Interviewer: The target is a bacterial winged helix DNA-binding domain-containing protein, with this sequence: MPDLDKIIHERARLLILTHLASNEDTEVSFNDIQNKLDFSSGNLSVQLRKLADANYLKIHKTYKDNKPYTTVMITASGAAALKAYLEEMEQIIKSLKK

The starting binder is a nanobody, numbered sequentially along its chain: QVQLVESGGGLVQAGGSLRLSCAASGFALSTVPAHWYRQAPGKEREWVAAISRSGRVAHYADSVKGRFTISRDNAKNTVYLQMNSLKPEDTAVYYCNVALEEEDDNYAAYWGQGTQVTVSS

Predicted complex (target, then binder):
């Protein structure tokens, strides 16, 4: 039976993690995620916090040019969980093609 | 209430093997994926391995691939880490880790107290 990670099996969180995973070893700014994934700042903030609380990403709050600047980066556990999620989704797809 | 307890650590010579256990209580381990982490003195905690809820999918850090095997026994509410061909570099405190839903769509990470593994040359 498919074994889908409930934390990742949510539209916003899946999109956030896949975006972060495609930017290997790079911190991604809050604004970049918001603009590329078309999220409201409030919804993005909530979803990032949920992922961080699960230890799937880390949030870094700092200052750039005297303005608040937030970046995020996927953790190793987040990357491994995403890989496992995608492998389980692949099994679902294969079962439907039979 | 929620508790993770690691055991099975100890002193072993390089090339040896150990099997770690992580016993869970206060929740069903079958409902979540599980992870092993380790922390050497003076270093940050690093991820070692992950196993899916069913145990069908496992992933490993490059430094341990081919030597370590993560497994689970959901009937015993326990996750294992079989460590073979141990190296002095594997010396660390080993932790198991899960993320649990606390309330509707909110999560928290939980950690055990850790078990010490020491690999002598």
């Amino acid at each position: 039976m498919p074994d889908l990670d409930k934390i990742i099996h949510e539209r916003a969180r899946l999109l956030i993690l896949t975006h972060l995973a495609s930017n290997e070893d790079t911190e991604v700014s809050f604004n970049d995620i918001q603009n590329k994934l078309d999220f409201s700042s409030g919804n993005l903030s909530v979803q990032l916090r949920k992922l961080a609380d699960a230890n799937y990403l880390k949030i870094h709050k700092t200052y750039k040019d005297n303005k608040p600047y937030t970046t995020v980066m996927i953790t190793a556990s987040g990357a491994a969980a995403l890989k496992a999620y995608l492998e389980e989704m692949e099994q679902i797809i294969k079962s439907l093609k039979k | 209430q929620v508790q993770l307890v690691e055991s099975g650590g100890g002193l072993v010579q390089a090339g040896g093997s150990l099997r770690l256990s992580c016993a869970a209580s206060g929740f069903a381990l079958s409902t979540v994926p599980a992870h092993w982490y380790r922390q050497a003195p003076g270093k940050e905690r690093e991820w070692v391995a992950a196993i899916s809820r069913s145990g069908r999918v496992a992933h490993y850090a490059d430094s341990v691939k081919g030597r370590f095997t993560i497994s689970r026994d959901n009937a015993k509410n326990t996750v294992y880490l079989q460590m073979n061909s141990l190296k002095p570099e594997d010396t660390a405190v080993y932790y198991c880790n899960v993320a649990l839903e606390e309330e509707d769509d909110n999560y928290a990470a939980y950690w055990g107290q850790g078990t010490q593994v020491t690999v002598s040359s």

Where does it sit?

Designer: Its CDR2 loop meets the target's Asp3 and the helical stretch from Lys83 to Glu88. CDR3 reaches the target's Ile7, Arg13, Lys50, Asp53 and Ala54, while the framework covers its Asn55, Ala76, Ser77 and Ala80. Every structure and outcome here comes from computation, and none is measured.

Interviewer: Step one is Asn106Tyr+Tyr107His in CDR3. The binder's Asn106 grazes the target's Lys50, and its Tyr107 rests on the target's Ile7. Would the pair be a predicted gain or loss for binding?

Designer: A large loss. No reliable binding pose emerges. Weaker hydrophobic packing on Ile7 could be responsible, but the two swaps can't be separated.

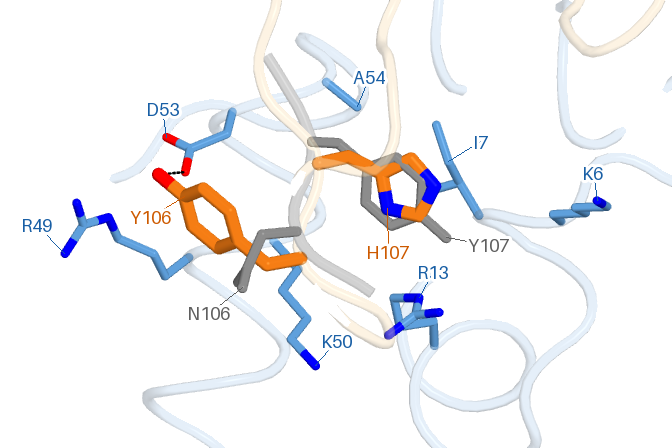
Asn106Tyr+Tyr107His near the target's Ile7 and Lys50, with old side chains gray, new ones orange and target residues blue. These views use one predicted model apiece and draw its polar contacts as dashes; a bond that most other predictions lack is treated as absent in the text.

Interviewer: Next is Ser54Lys+Tyr107Asn. Ser54, in CDR2, touches the target's Asp3 and makes a backbone hydrogen bond to it; Tyr107 still covers Ile7. Claim: this variant is predicted to bind better than the running best. Agree?

Designer: Disagree; it comes out far worse, with no trustworthy pose. Tyr107 is again the suspect, though again it isn't changed alone.

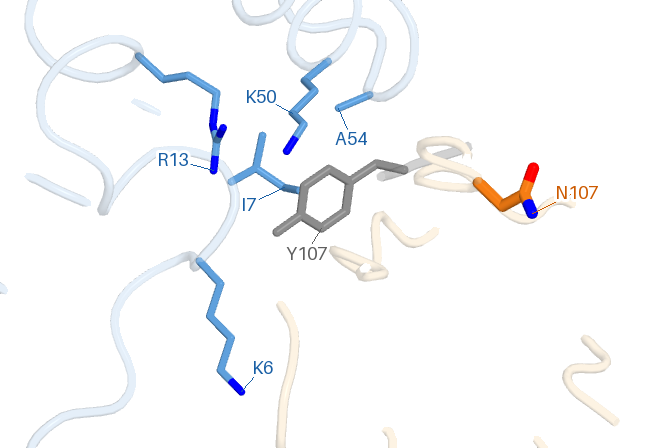
Tyr107Asn beside the target's Lys6 and Ile7.

Interviewer: Hypothetically, would Tyr107Arg alone, replacing that ring on Ile7, make binding worse or better?

Designer: Far worse, in the prediction, and the pose is again uncertain. This isolates the position. A hydrophobic spot flanked by the target's Lys6 and Arg13 probably suits tyrosine's broad ring better than a charged or smaller polar side chain.

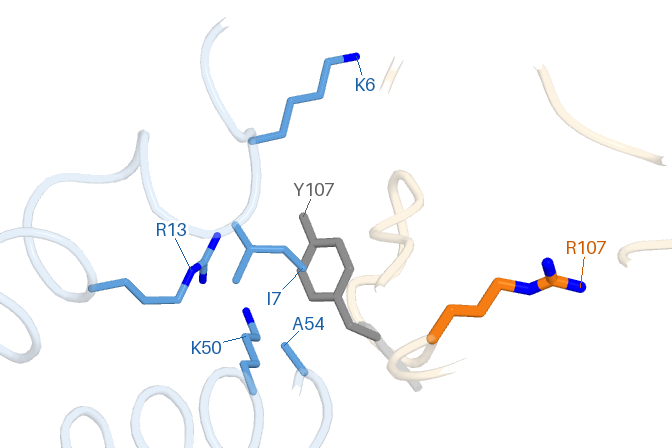
Tyr107Arg among the target's Lys6, Ile7 and Arg13.

Interviewer: Ala99, in CDR3, touches the target's Ala54. Is predicted binding diminished in Ala99His?

Designer: No, it is enhanced, and this becomes the running best. Histidine keeps Ala54, reaches Ile7 and hydrogen-bonds to the backbone of Asp53. The binder's Pro33 and Tyr107 pick up the target's Asp5 and Lys6, while its His35 and Tyr37 lose Ser77. The ring likely fills space that alanine leaves empty.

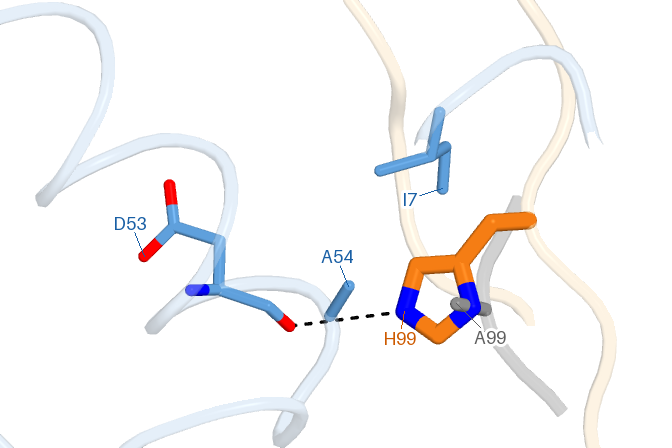
Ala99His with the target's Ile7, Asp53 and Ala54.

Interviewer: Asp105, in CDR3, forms salt bridges with the target's Arg13 and Lys50, plus a backbone hydrogen bond to Lys50. Does Asp105Tyr look favourable or unfavourable?

Designer: Strongly unfavourable for predicted binding, with no dependable pose. Tyrosine removes the charge that pairs with both basic residues, and its bulk may add to the damage.

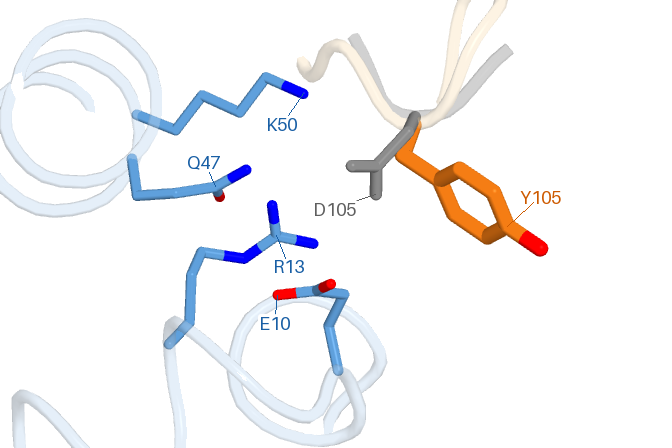
Asp105Tyr near the target's Arg13 and Lys50.

Interviewer: Arg53, in CDR2, packs against the target's Asp3 with a salt bridge and a backbone hydrogen bond, and also bonds to Pro2's backbone. Does Arg53Ser strengthen or weaken the modelled complex?

Designer: It strengthens it, so the swap stays. Serine only brushes Asp3. The binder's Ser52 and Ser54 also lose hydrogen bonds to Asp3, while Ser54 gains one to the target's Glu88. The loop may settle better against the helix, but the contacts alone don't explain the gain.

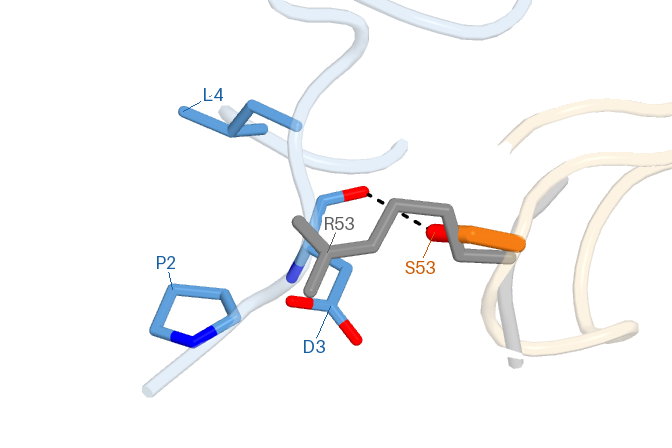
Arg53Ser beside the target's Pro2, Asp3 and Leu4.

Interviewer: Also in CDR2, Ser52 now hydrogen-bonds to the target's Glu88, and Val57 lies against Ala84, Glu87 and Glu88. Would Ser52Thr+Val57Tyr be a gain or a loss?

Designer: A predicted gain, and both are carried forward. Threonine keeps the hydrogen bond and packs on Ala84 and Glu88. Tyrosine lies along Glu87, Glu88 and Gln91, hydrogen-bonding to the last. Fuller coverage of the helix probably helps, though the credit belongs to the pair.

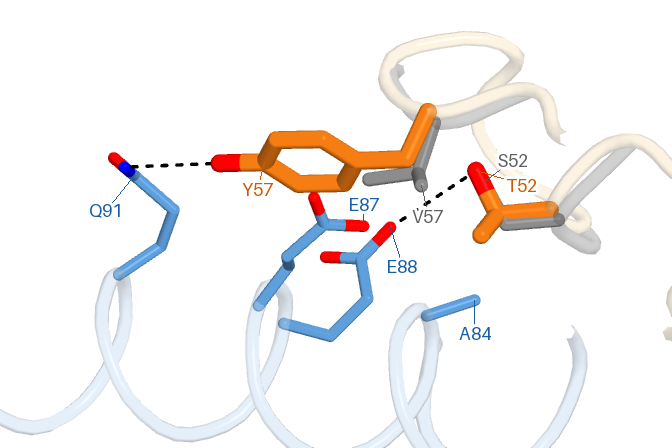
Ser52Thr+Val57Tyr with the target's Ala84, Glu87, Glu88 and Gln91.

Interviewer: Asp105Ser puts a small polar residue where aspartate bridges Arg13 and Lys50. Claim: it is expected to bind better than the running best. Agree?

Designer: Disagree; it is worse. The backbone bond to Lys50 survives, but both salt bridges go, as does the binder's Thr52 bond to Glu88. A hydroxyl apparently can't replace the charge.

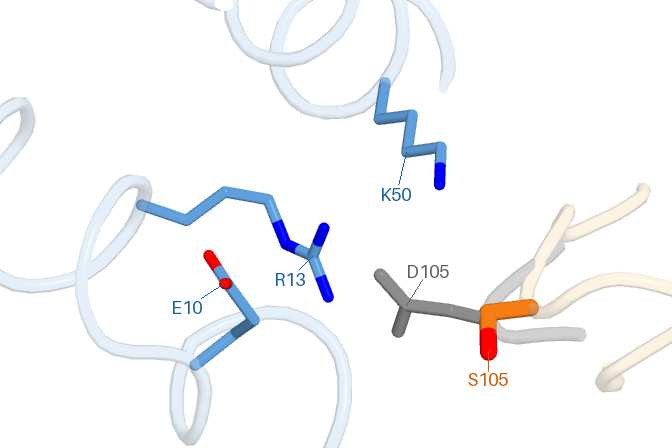
Asp105Ser near the target's Arg13 and Lys50.

Interviewer: Would Asp105Gly, removing that bridging side chain altogether, make binding worse or better?

Designer: Worse, as modelled. Glycine hardly reaches Lys50. Since small and large replacements both suffer, the missing charge is the likeliest common cause.

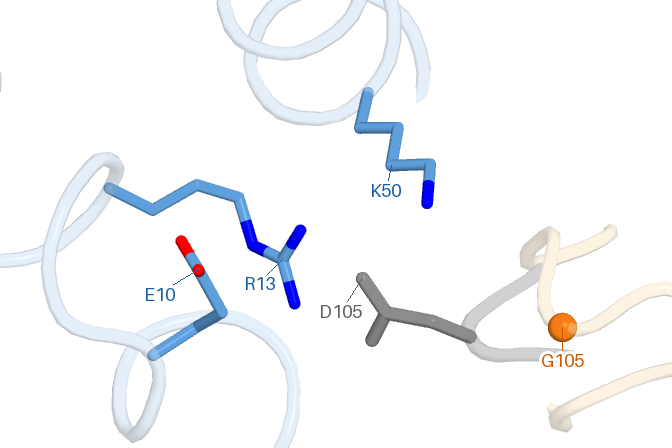
Asp105Gly near the target's Glu10, Arg13 and Lys50.

Interviewer: Tyr57 covers the target's Glu87, Glu88 and Gln91. Is predicted binding diminished in Tyr57Asn?

Designer: Yes. Asparagine touches Glu87 and hydrogen-bonds to Glu88, but misses Gln91. The binder's Thr52 and Ser54 lose their bonds to Glu88, while Ser53 gains a backbone bond to Asp3. The ring seems to help hold the loop on the helix.

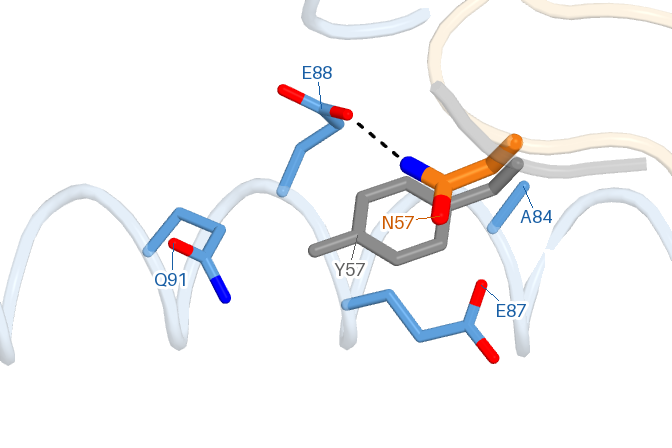
Tyr57Asn with the target's Glu87, Glu88 and Gln91.

Interviewer: Asn106 just skims the target's Lys50. Is Asn106Leu favourable or unfavourable?

Designer: Neither; the prediction is about neutral, and the running best stands. Leucine makes no lasting contact, so there seems little to gain or lose.

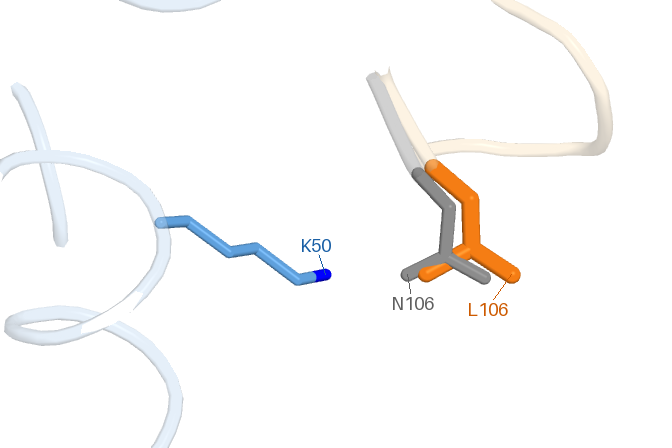
Asn106Leu near the target's Lys50.

Interviewer: Asp104, in CDR3, has no steady contact with the target. Does Asp104Ser strengthen or weaken the modelled complex?

Designer: It does neither. Serine stays clear of the target too. Unlike its neighbour Asp105, this aspartate has no partner, which probably makes its charge dispensable.

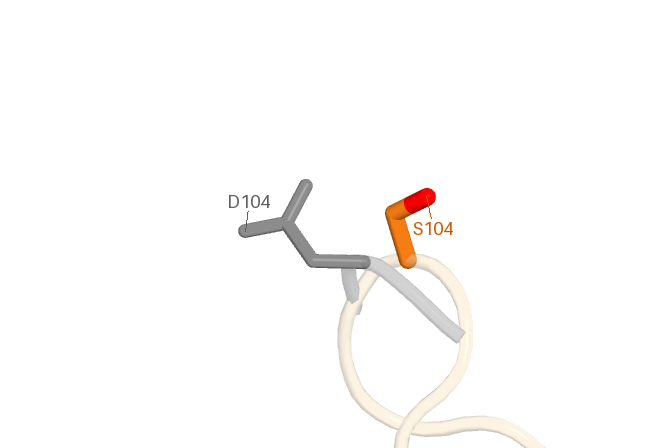
Asp104Ser, with no target residue close enough to draw.

Interviewer: Would Tyr57Asp, replacing the ring along Glu87, Glu88 and Gln91, be a gain or a loss?

Designer: A predicted loss. Aspartate puts negative charge beside both glutamates, likely adding repulsion to the lost packing. The binder's Thr52 and Ser54 release Glu88 and its Pro33 leaves Asp5, while Thr52 and Ser53 bond to Asp3.

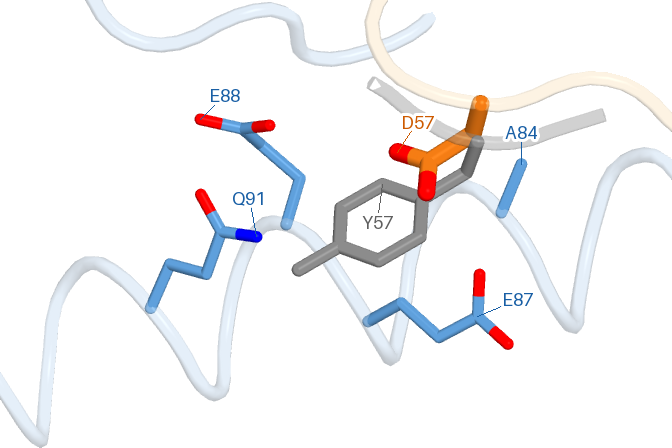
Tyr57Asp beside the target's Glu87 and Glu88.

Interviewer: Ser54 touches the target's Asp3 and hydrogen-bonds to Glu88. Claim: Ser54Arg is predicted to bind better than the running best. Agree?

Designer: Disagree; it's about equal, so serine stays. Arginine packs on Asp3 with a backbone hydrogen bond, but forms no salt bridge. Glu88 loses its bonds to the binder's positions 52 and 54, and Tyr57 packs less on Gln91. Nearby opposite charges evidently don't guarantee a gain.

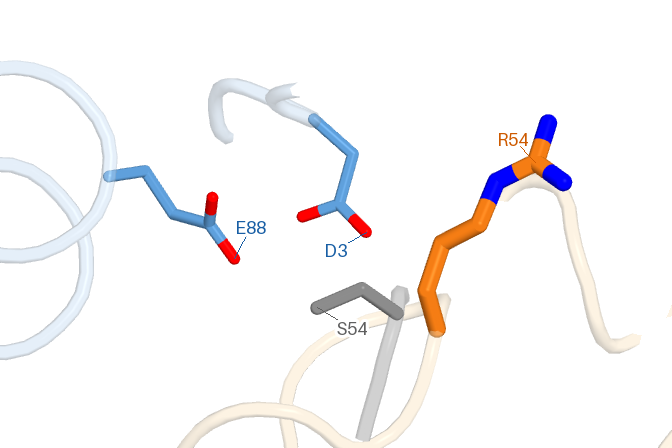
Ser54Arg with the target's Asp3 and Glu88.

Interviewer: Ala108, in CDR3, makes no regular contact with the target. Would Ala108Val make binding worse or better?

Designer: Neither, by the prediction. Valine also stays out of contact, so its extra hydrophobic surface presumably has nothing to cover.

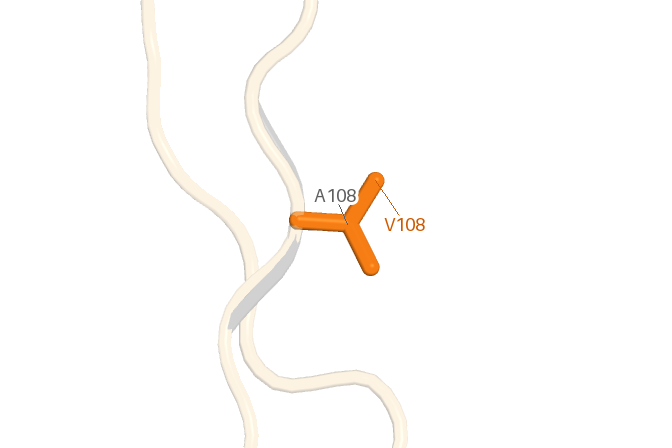
Ala108Val, with no target residue near enough to show.

Interviewer: Now Tyr57Ser+Glu101Asp. Tyr57 spans Glu87, Glu88 and Gln91, while Glu101, in CDR3, grazes the target's Lys6. Is predicted binding diminished?

Designer: Yes. Serine manages only a hydrogen bond to Glu87, Asp101 has no steady contact, and the binder's Thr52 and Ser54 lose their bonds to Glu88. That resembles the other tyrosine replacements, though Glu101Asp may contribute.

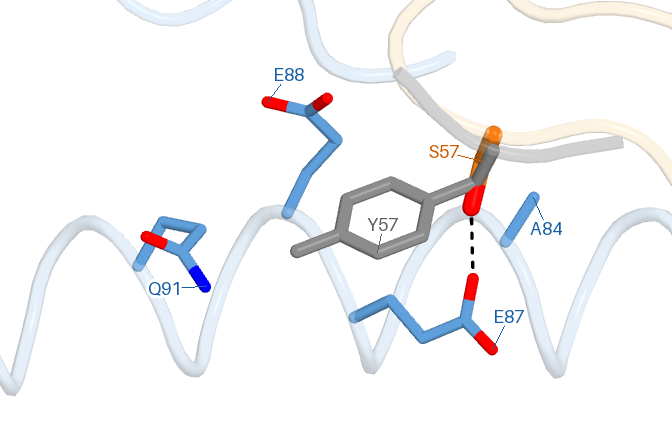
Tyr57Ser with the target's Glu87, Glu88 and Gln91.

Interviewer: Tyr57Met+Asp105Ala changes both the ring on that helix and the aspartate bridging Arg13 and Lys50. Favourable or unfavourable?

Designer: Strongly unfavourable, as computed. Methionine packs on both glutamates but misses Gln91, and alanine scarcely touches Lys50. The binder also loses Pro33's contact with Asp5 and Thr52's bond to Glu88. Weakening two separate patches probably compounds the cost.

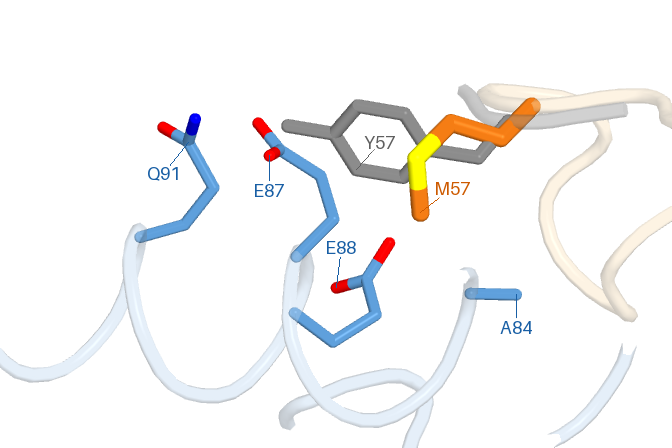
Tyr57Met with the target's Glu87, Glu88 and Gln91.

Interviewer: His59, in CDR2, packs on the target's Ala80, Lys83 and Ala84 and hydrogen-bonds to Glu87; Glu101 brushes Lys6. Does His59Asn+Glu101Ile strengthen or weaken the modelled complex?

Designer: It weakens it greatly. Asparagine keeps only Ala80, bonding to its backbone, while isoleucine packs on Lys6. The Pro33 contact and Thr52's bond to Glu88 disappear here too. Losing histidine's reach is a plausible cause, but neither swap is isolated.

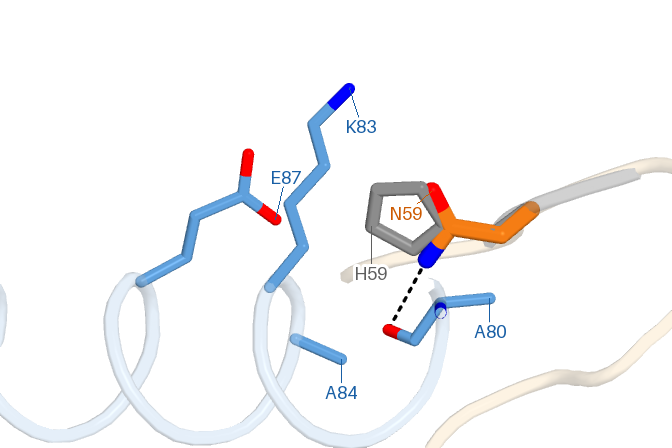
His59Asn with the target's Ala80, Lys83, Ala84 and Glu87.

Interviewer: Which design comes out best overall?

Designer: The one carrying Ser52Thr+Arg53Ser+Val57Tyr+Ala99His. It is predicted to bind far better than the start, with a confidently modelled interface: QVQLVESGGGLVQAGGSLRLSCAASGFALSTVPAHWYRQAPGKEREWVAAITSSGRYAHYADSVKGRFTISRDNAKNTVYLQMNSLKPEDTAVYYCNVHLEEEDDNYAAYWGQGTQVTVSS

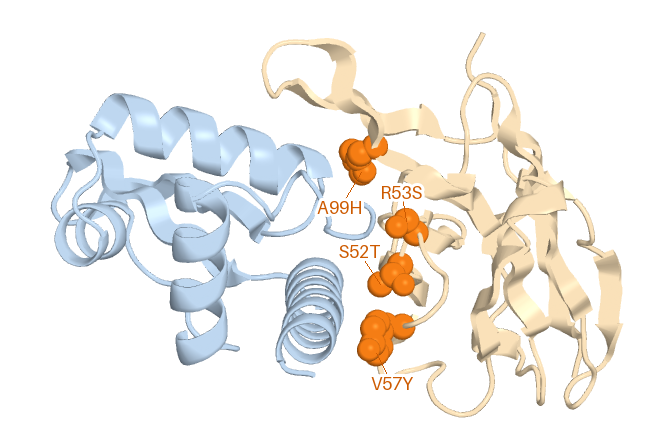
The final complex, with the target pale blue, the binder pale orange and the changed side chains as orange spheres.

Interviewer: What does this target want from a binder?

Designer: In CDR3, the predictions favor aspartate at 105 between the target's Arg13 and Lys50, tyrosine at 107 on Lys6 and Ile7, and histidine at 99 over Ile7 and Ala54.

In CDR2, they favor tyrosine at 57 reaching Gln91, alongside threonine at 52 on Ala84 and Glu88, and serine over arginine at 53. His59 looks worth keeping, though that evidence comes from a paired swap. The binder's Tyr37, Trp47 and Arg56 also contact the target, but are never varied.

The predictions argue against removing the charge at 105, replacing the tyrosine at 107, or putting a small or acidic residue at 57. The single swaps at 54, 104, 106 and 108 change little, so the interface seems to depend on well-placed rings and a charge with real partners.